# Side-chain swaps at an antibody interface with ferredoxin

The target was ferredoxin: MAKINVKGYGTYTIENGTKLVNALEDHGVDILHRCGGKARCTTCRVEVLAGDLGAMNEMEQALIQSKGLPDNVRLSCQVTVQEDADIVPVMTVQKDGLDPGPRPAE

The starting antibody Fv, with VH and VL each numbered sequentially, was: VH: QVQLVQSGAEVKKPGASVKVSCKGSGYNFTKSFIHWVRQAPGQRLEWIGEIFPKFSLTKYNQKFKGRVTLTVDISASTAYMELSSLRSEDTAVYYCARMGYEDESDIWGQGTLVTVSS VL: DVVMTQSPLSLPVTPGEPASISCRSSQSLMESPDNDGLNWYLQKPGQSPQLLIYGGSNRASGVPDRFSGSGSGTDFTLKISRVEAEDVGVYYCMQDLEDPLTFGQGTKVEIK

Modelled complex:
Amino acid sequence: MAKINVKGYGTYTIENGTKLVNALEDHGVDILHRCGGKARCTTCRVEVLAGDLGAMNEMEQALIQSKGLPDNVRLSCQVTVQEDADIVPVMTVQKDGLDPGPRPAE
Amino acid sequence: QVQLVQSGAEVKKPGASVKVSCKGSGYNFTKSFIHWVRQAPGQRLEWIGEIFPKFSLTKYNQKFKGRVTLTVDISASTAYMELSSLRSEDTAVYYCARMGYEDESDIWGQGTLVTVSS
Amino acid sequence: DVVMTQSPLSLPVTPGEPASISCRSSQSLMESPDNDGLNWYLQKPGQSPQLLIYGGSNRASGVPDRFSGSGSGTDFTLKISRVEAEDVGVYYCMQDLEDPLTFGQGTKVEIK
């Protein structure tokens, strides 16, 4: 179990090995995932305020590098929860007024 | 100067394979996707797939999966597209491109005409 | 696949006059309020495509300010405020929000 604090939403206890974007959505966080978690878009990005979301997989690294995203940004559709972290979702239904997109594969 | 330079035109028979090269220069070859796009005569542009050179990480348009293979040789800063089991409808100009959403610019190769005829 | 539909498919123009090209997608391309997964390309005769507009409305580097993109969601427009002879060619919209990436049919702009 890991505790994920989501700024503006709450702190959630999430089972290790769970895909972060899906765990956030299941806890009522309205984070966007417009491409359906296929590492095509960056709408599922989170900023890491504290803690560690673990190593990036190759799809996440490729997209972050090709788009020049900041060092403190992770793609929640490519993150498997392993440890405690404090994060802020960058794009959300409430803030950005968009449909979240298809649910990412587990 | 940033550029992508492709290999020359090819004439092939049905059932053969073709391998097109795309050499990049003037930028960091390993940190940008190379896309492959084709244009049959009188037709729209059609995306074939992409490769991220650092990891040889590929995505394919499902239409071509099983017939297309994208590879890179990082030491030569060259990407390759191989299309097998050629048919007459594969006759097209094939382009490689570095497409940059956040970089505000694209770099496209000059195109390679592949003609498939019996 | 996301279907991209352009109109008109042929656009004869007089130099110095404005031109407008429409692109419609079969589903929303909105990635954020300020950014859609929609791009515009120009393919001049005998040349490779070149990027004009990315993200729905942003001009690519080196593109003259007579080109502008607008619209969001499913309806997009490319405008040329004053067409010049060098603007002839085929214009394509392309979406990059979903796999596979898909292009419109093209709009051939030519001097009449």
């Amino acid at each position: 179990m890991a505790k994920i604090n989501v700024k503006g939403y709450g702190t959630y206890t999430i089972e290790n090995g769970t895909k972060l974007v899906n765990a956030l959505e299941d806890h009522g966080v309205d984070i966007l995932h417009r491409c359906g978690g296929k590492a095509r878009c960056t709408t599922c990005r989170v900023e890491v305020l504290a803690g560690d979301l673990g190593a990036m997989n190759e799809m996440e690294q490729a997209l972050i590098q090709s788009k020049g995203l900041p060092d403190n940004v992770r793609l929640s559709c490519q993150v498997t929860v392993q440890e405690d972290a404090d994060i802020v979702p960058v794009m959300t239904v409430q803030k950005d007024g968009l449909d979240p997109g298809p649910r990412p594969a587990e | 100067q940033v550029q992508l330079v492709q290999s020359g035109a090819e004439v092939k028979k049905p059932g053969a394979s073709v391998k097109v090269s795309c050499k990049g220069s003037g930028y960091n070859f390993t940190k940008s996707f190379i896309h492959w796009v084709r244009q049959a005569p009188g037709q729209r542009l059609e995306w074939i797939g992409e490769i991220f050179p650092k990891f040889s990480l590929t995505k394919y348009n499902q239409k071509f999966k099983g017939r297309v293979t994208l590879t890179v040789d990082i030491s030569a800063s060259t990407a390759y597209m191989e299309l097998s089991s050629l048919r007459s409808e594969d006759t097209a100009v094939y382009y490689c491109a570095r497409m940059g959403y956040e970089d505000e610019s694209d770099i496209w190769g000059q195109g390679t005409l592949v003609t498939v005829s019996s | 696949d996301v279907v991209m539909t352009q109109s008109p498919l042929s656009l004869p123009v007089t130099p110095g006059e404005p031109a407008s090209i429409s692109c419609r997608s079969s589903q929303s391309l909105m990635e954020s309020p300020d950014n859609d997964g929609l791009n515009w390309y120009l393919q001049k005769p005998g040349q490779s495509p070149q990027l004009l507009i990315y993200g729905g409305s942003n001009r690519a580097s080196g593109v003259p300010d007579r080109f502008s993109g607008s619209g969001s969601g499913t309806d997009f427009t490319l405008k040329i405020s004053r067409v010049e002879a060098e603007d002839v060619g085929v214009y394509y919209c392309m979406q990059d929000l979903e796999d596979p990436l898909t292009f419109g049919q093209g709009t051939k702009v030519e001097i009449k």

All structures and binding changes described here were predicted by a computational model, and none was measured.

## 1. VL M30Q

Computed binding went up with VL M30Q, in CDR-L1. Methionine had rested against target Leu98, and glutamine kept that contact while adding a backbone hydrogen bond to target Arg34. VL Glu31 lost its hydrogen bond to the backbone of target Thr42. A polar side chain may have suited the neighbourhood of the arginine better, although a backbone bond does not itself require glutamine. This variant became the baseline, the design on which further swaps were made.

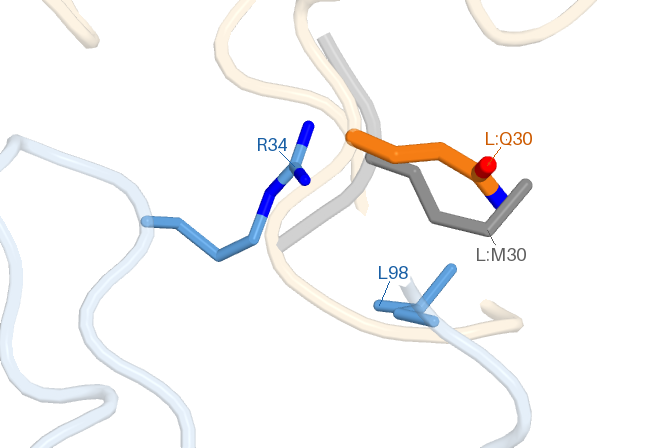
VL M30Q is shown with target Arg34 and Leu98, the old side chain in gray, the new one in orange and target residues in blue. Throughout, dashed lines are the polar contacts of just the one model drawn; the text goes by what most predictions agree on, which may be fewer bonds.

## 2. VH K31S + VL L101N

The pair VH K31S + VL L101N ranked worse than the baseline. VH position 31 only grazed target Gln65 and Ser66 with either side chain. In CDR-L3, VL Leu101 had packed against target Arg40, whereas asparagine formed a hydrogen bond to it. Nonpolar cover for the arginine may have been worth more than that bond, but neither swap was tested alone.

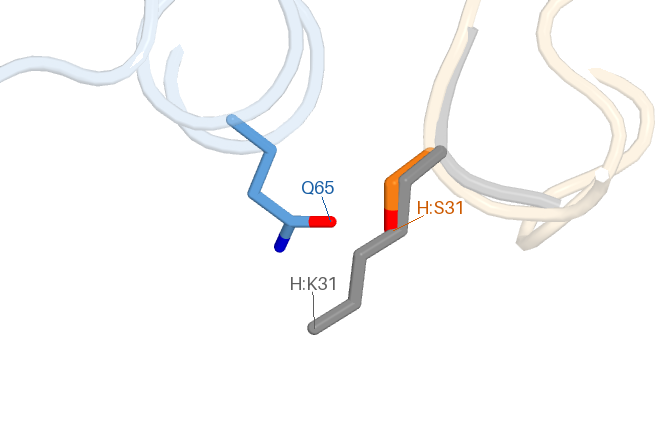
VH K31S is shown beside target Gln65.

## 3. VH D103S + VL E98F

With VH D103S + VL E98F, computed binding went up sharply. VH position 103, in CDR-H3, made no consistent target contact before or after. In CDR-L3, VL Glu98 gave up a salt bridge with target Lys38, and the phenylalanine settled against the target loop residues Cys35 and Pro102. VL Ser28 also gained a backbone hydrogen bond to target Arg34, and VL Leu97 reached target Cys41.

Laying an aromatic ring on a nonpolar patch was the likelier source of the gain, though an indirect effect of removing the VH aspartate could not be excluded. Both swaps entered the baseline.

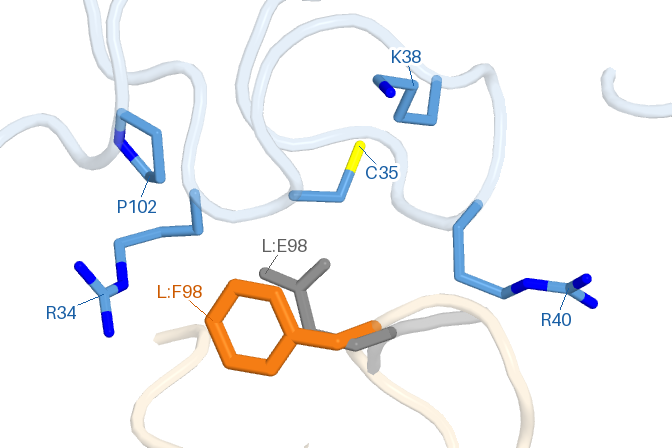
VL E98F is shown among target Arg34, Cys35, Lys38, Arg40 and Pro102.

## 4. VL D99L

VL D99L, in CDR-L3, ranked far worse. The aspartate had formed a salt bridge with target Arg40, which leucine could only lie against. VL Asp96 gained a backbone hydrogen bond to that arginine, but VL Leu101 lost its contact with it, and VL Leu97 parted from target Cys41. The loss of a complementary negative charge probably explained much of the drop.

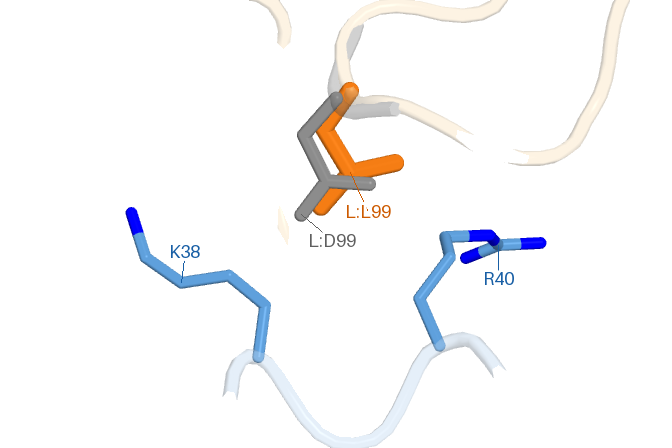
VL D99L is shown with target Lys38 and Arg40.

## 5. VL D99H

Computed binding went down steeply with VL D99H. Histidine packed against target Arg40 in place of the salt bridge, and VL Leu97 again lost target Cys41. New contacts, including one between VL Glu31 and that cysteine, did not compensate. Because histidine is polar but usually uncharged, the result suggested that polarity alone could not replace the carboxylate.

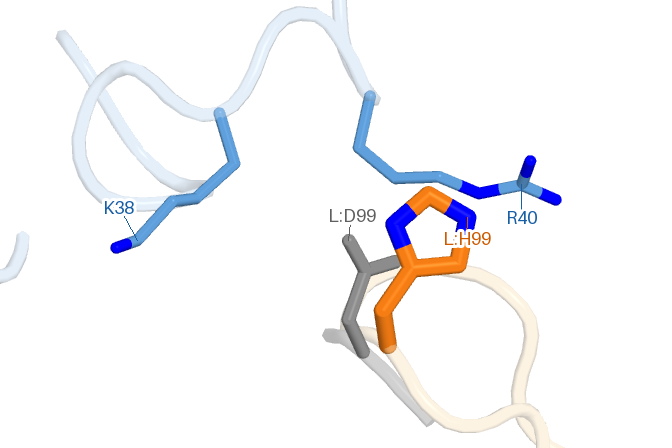
VL D99H is shown with target Lys38 and Arg40.

## 6. VH L57T + VL L101D

The variant carrying VH L57T + VL L101D ranked worse. In CDR-H2, threonine preserved the contact that VH Leu57 had made with target Met59. VL Asp101 exchanged leucine's packing for a salt bridge with target Arg40, and further contacts appeared, among them VH Trp47 against the same arginine.

Target Arg40 already had acidic partners in VH Glu50 and VL Asp99, so another carboxylate may have crowded like charges together while being costly to strip of water. The more polar residue at VH position 57 could also have contributed.

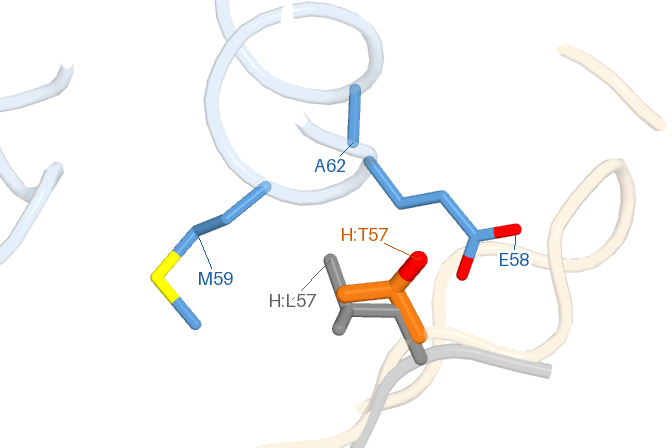
VH L57T is shown near target Glu58, Met59 and Ala62.

## 7. VL P33S + VL L101E

VL P33S + VL L101E sent computed binding down. VL Pro33, in CDR-L1, had leaned on target Asp96, whereas serine found no lasting partner. VL Glu101 both packed against target Arg40 and formed a salt bridge with it. Losing the proline's contact and rigidity may have mattered. Still, asparagine, aspartate and glutamate at VL position 101 had each appeared in a poorer variant, which pointed to a preference for leucine without isolating it.

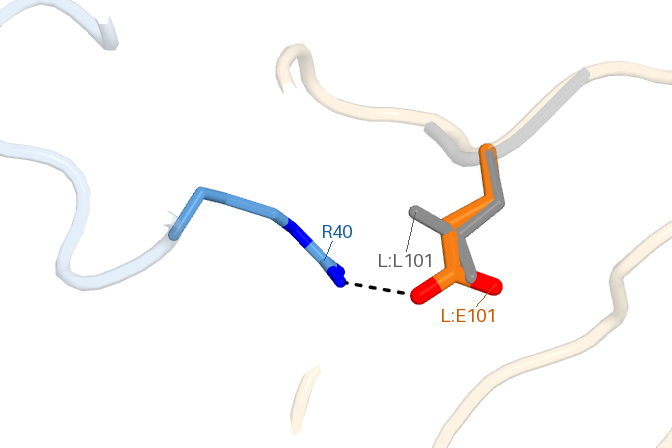
VL L101E is shown beside target Arg40.

## 8. VH L57I

Computed binding was essentially unchanged by VH L57I. Isoleucine retained the contact with target Met59 and extended it to the neighbouring Glu58, with small rearrangements elsewhere. This helical surface seemed to accept either aliphatic shape, and the baseline kept leucine.

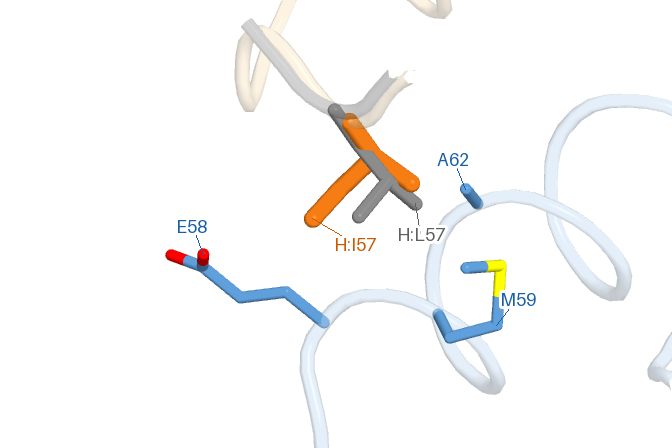
VH L57I is shown near target Glu58, Met59 and Ala62.

## 9. VH F33W

VH F33W, in CDR-H1, ranked about level with the baseline and was not retained. Phenylalanine had covered Ala62 and Ser66 on the target helix. Tryptophan lay against target Met59 and Ala62 and formed a hydrogen bond to Ser66. There was evidently room for the larger ring, but its new interactions brought no clear predicted benefit.

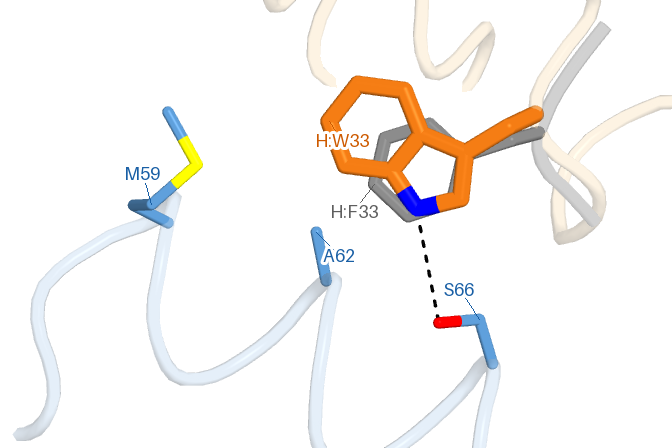
VH F33W is shown with target Met59, Ala62 and Ser66.

## 10. VH F55Y + VL L97I

Together, VH F55Y + VL L97I ranked far worse. In CDR-H2, tyrosine kept the phenylalanine's packing against target Glu58, Gln61 and Ala62 and added hydrogen bonds to Gln61 and Gln65. In CDR-L3, VL Leu97 had fitted against target Arg34, Cys35 and Cys41, but isoleucine only skimmed that loop.

Isoleucine branches closer to the backbone and may have been unable to fill the same space. This was the more visible loss, although a penalty from the tyrosine hydroxyl remained possible.

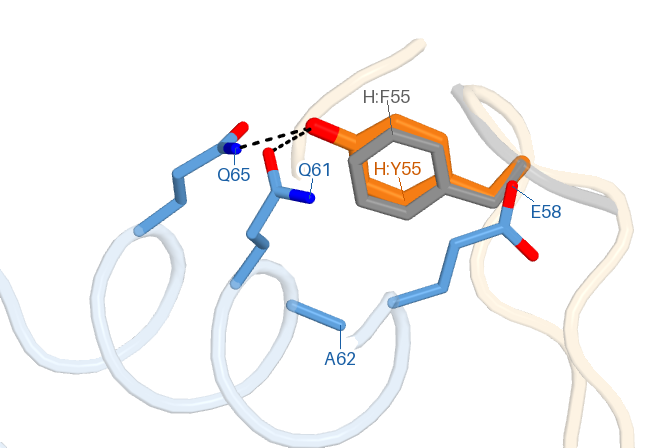
VH F55Y is shown with target Glu58, Gln61, Ala62 and Gln65.

## 11. VL D99W

After VL D99W, computed binding went down by a large margin. Tryptophan spread across target Lys38, Arg40 and Met59, but the salt bridge was gone. VH Lys59 also lost its hydrogen bond to the backbone of target Lys38, and VL Phe98 left target Pro102. Aliphatic, polar and large aromatic replacements had all fared poorly, so the charge of VL Asp99 appeared to matter more than contact area.

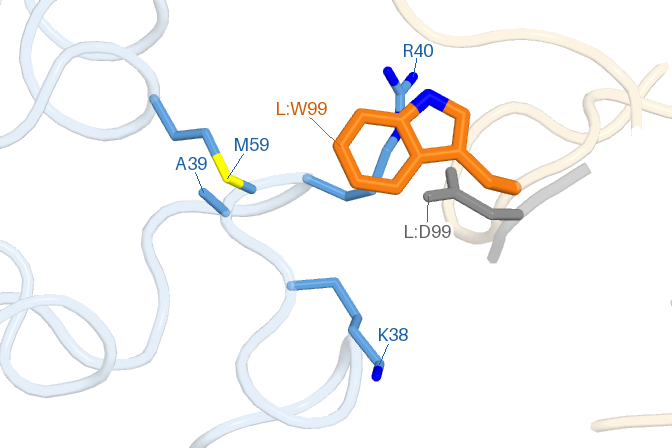
VL D99W is shown among target Lys38, Ala39, Arg40 and Met59.

## 12. VH L57V + VH Y101K

The combination VH L57V + VH Y101K ranked better. Valine touched target Glu58 as well as Met59, while the lysine in CDR-H3 lay against target Lys67, as tyrosine had. Nearby, VH Phe52 gained contact with target Ser66, VH Lys54 formed a hydrogen bond to target Gln65, and VH Phe55 packed against that glutamine.

The smaller valine may have let CDR-H2 sit closer to the helix, though similar contacts had accompanied threonine in a poorer variant. The contacts did not explain any benefit from placing lysine beside lysine, and neither swap could be credited separately. Both were carried into the baseline.

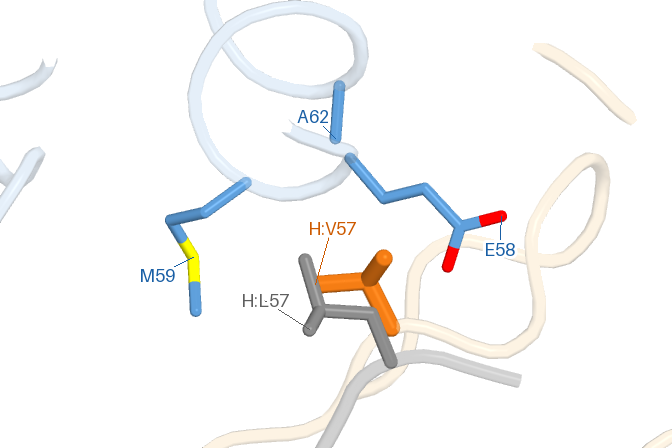
VH L57V is shown near target Glu58, Met59 and Ala62.

## 13. VH F55W + VH K59W

Computed binding went down heavily with VH F55W + VH K59W, both in CDR-H2. VH Lys59 had formed hydrogen bonds to the backbone of target Lys38 and Ala39, whereas tryptophan merely rested on Lys38. VH position 55 moved from target Glu58, Gln61, Ala62 and Gln65 to Asn57, Glu58 and Met59. The binder's pose shifted, pulling VH Phe33 and VH Phe52 off target Ala62. Added bulk, the loss of the lysine's anchoring bonds, or both may have displaced it.

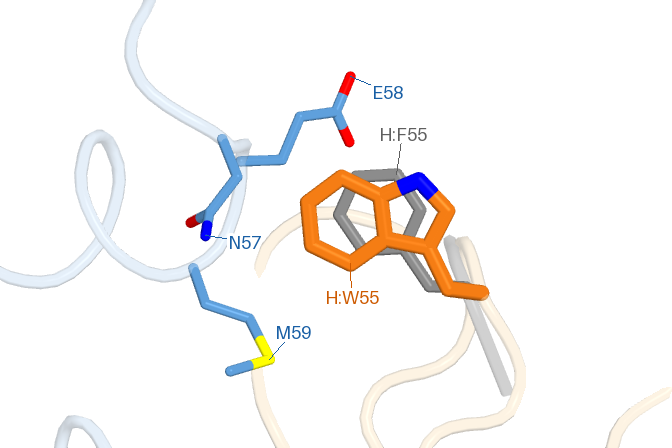
VH F55W is shown with target Asn57, Glu58 and Met59, the old binder superimposed on the new pose.

## 14. VL S28N + VL D96T

VL S28N + VL D96T left the ranking about where it was. In CDR-L1, asparagine kept the backbone hydrogen bond to target Arg34 and also bonded to it through the side chain. VL position 96, in CDR-L3, stayed at the fringe of target Arg40. The added bond may have done little more than replace one to water, and the baseline was kept.

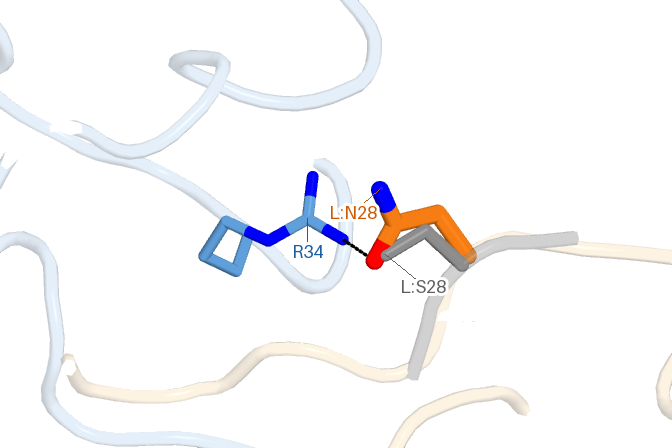
VL S28N is shown beside target Arg34.

## 15. VH E50M + VH V57T

With VH E50M + VH V57T, the design ranked worse. Methionine replaced the salt bridge between VH Glu50 and target Arg40 with simple packing, and VH Lys59 lost its hydrogen bond to the backbone of target Ala39. Threonine touched target Glu58 and Met59, as valine had. The missing charge offered a plausible explanation, but both variants with VH Thr57 had ranked worse, so its hydroxyl may have carried a cost too.

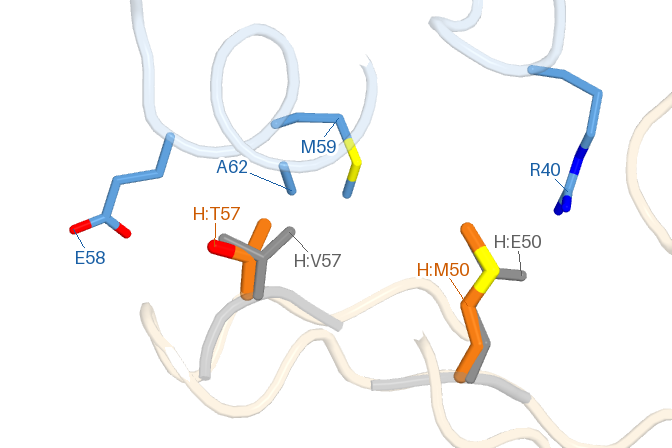
VH E50M + VH V57T is shown with target Arg40, Glu58, Met59 and Ala62.

## 16. VH F52I + VL Q30M

Computed binding went down with VH F52I + VL Q30M. In CDR-H2, isoleucine held target Ala62 but no longer reached Ser66, and VH Phe55 lost target Gln65. The restored VL Met30 kept both the packing against target Leu98 and the backbone hydrogen bond to target Arg34, so that bond could not fully explain glutamine's earlier advantage. Reduced coverage of the helix and the return to methionine may each have contributed.

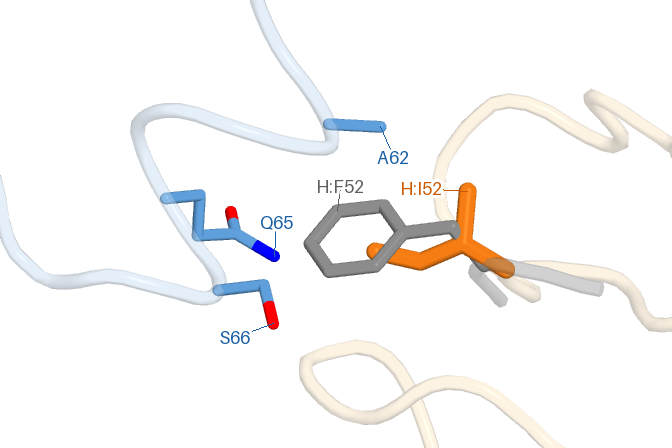
VH F52I is shown with target Ala62, Gln65 and Ser66.

## The best-ranked design and what the predictions favored

Variant 12 was the best overall and ranked far better than the start. It carried VH L57V + VH Y101K + VH D103S + VL M30Q + VL E98F.

Its sequence was: VH: QVQLVQSGAEVKKPGASVKVSCKGSGYNFTKSFIHWVRQAPGQRLEWIGEIFPKFSVTKYNQKFKGRVTLTVDISASTAYMELSSLRSEDTAVYYCARMGKESESDIWGQGTLVTVSS VL: DVVMTQSPLSLPVTPGEPASISCRSSQSLQESPDNDGLNWYLQKPGQSPQLLIYGGSNRASGVPDRFSGSGSGTDFTLKISRVEAEDVGVYYCMQDLFDPLTFGQGTKVEIK

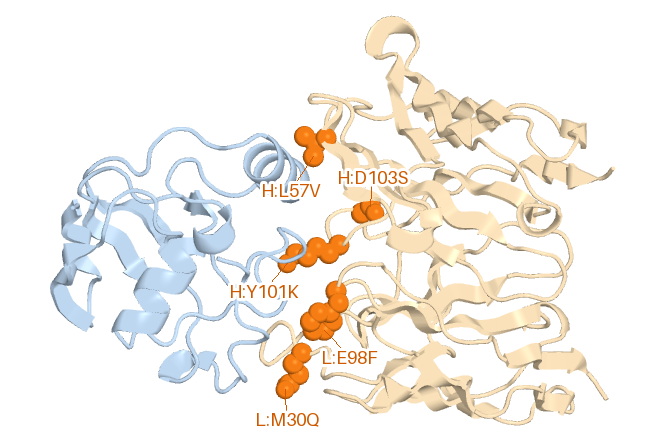
The final complex is shown with the target in pale blue, the binder in pale orange and side chains that differ from the start as orange spheres.

Around target Arg40, the predictions favored acidic partners combined with nonpolar cover. The evidence was strongest for VL Asp99, where every single swap caused a large drop in computed binding. Paired swaps gave more tentative support to VH Glu50 and to leucine, rather than a polar or acidic residue, at VL position 101. On the adjoining target loops, the preferred residues were VL Leu97 and VL Phe98 against Cys35, Cys41 and Pro102, and VL Gln30 near Arg34 and Leu98.

Along the target helix from Glu58 to Lys67, the predictions favored aromatic rings at VH positions 33, 52 and 55. Phenylalanine served at each, and tryptophan was tolerated at 33. The best design combined these with a compact aliphatic residue at VH position 57, lysine at VH position 101, and VH Lys59 bonded to the target's loop backbone.

The changes to avoid were removing the charge at VL position 99 and, with less certainty, altering the branching at VL position 97 or placing tryptophans at VH positions 55 and 59 together. Extra hydrogen bonds and salt bridges did not reliably raise computed binding, particularly when existing packing was lost along the way.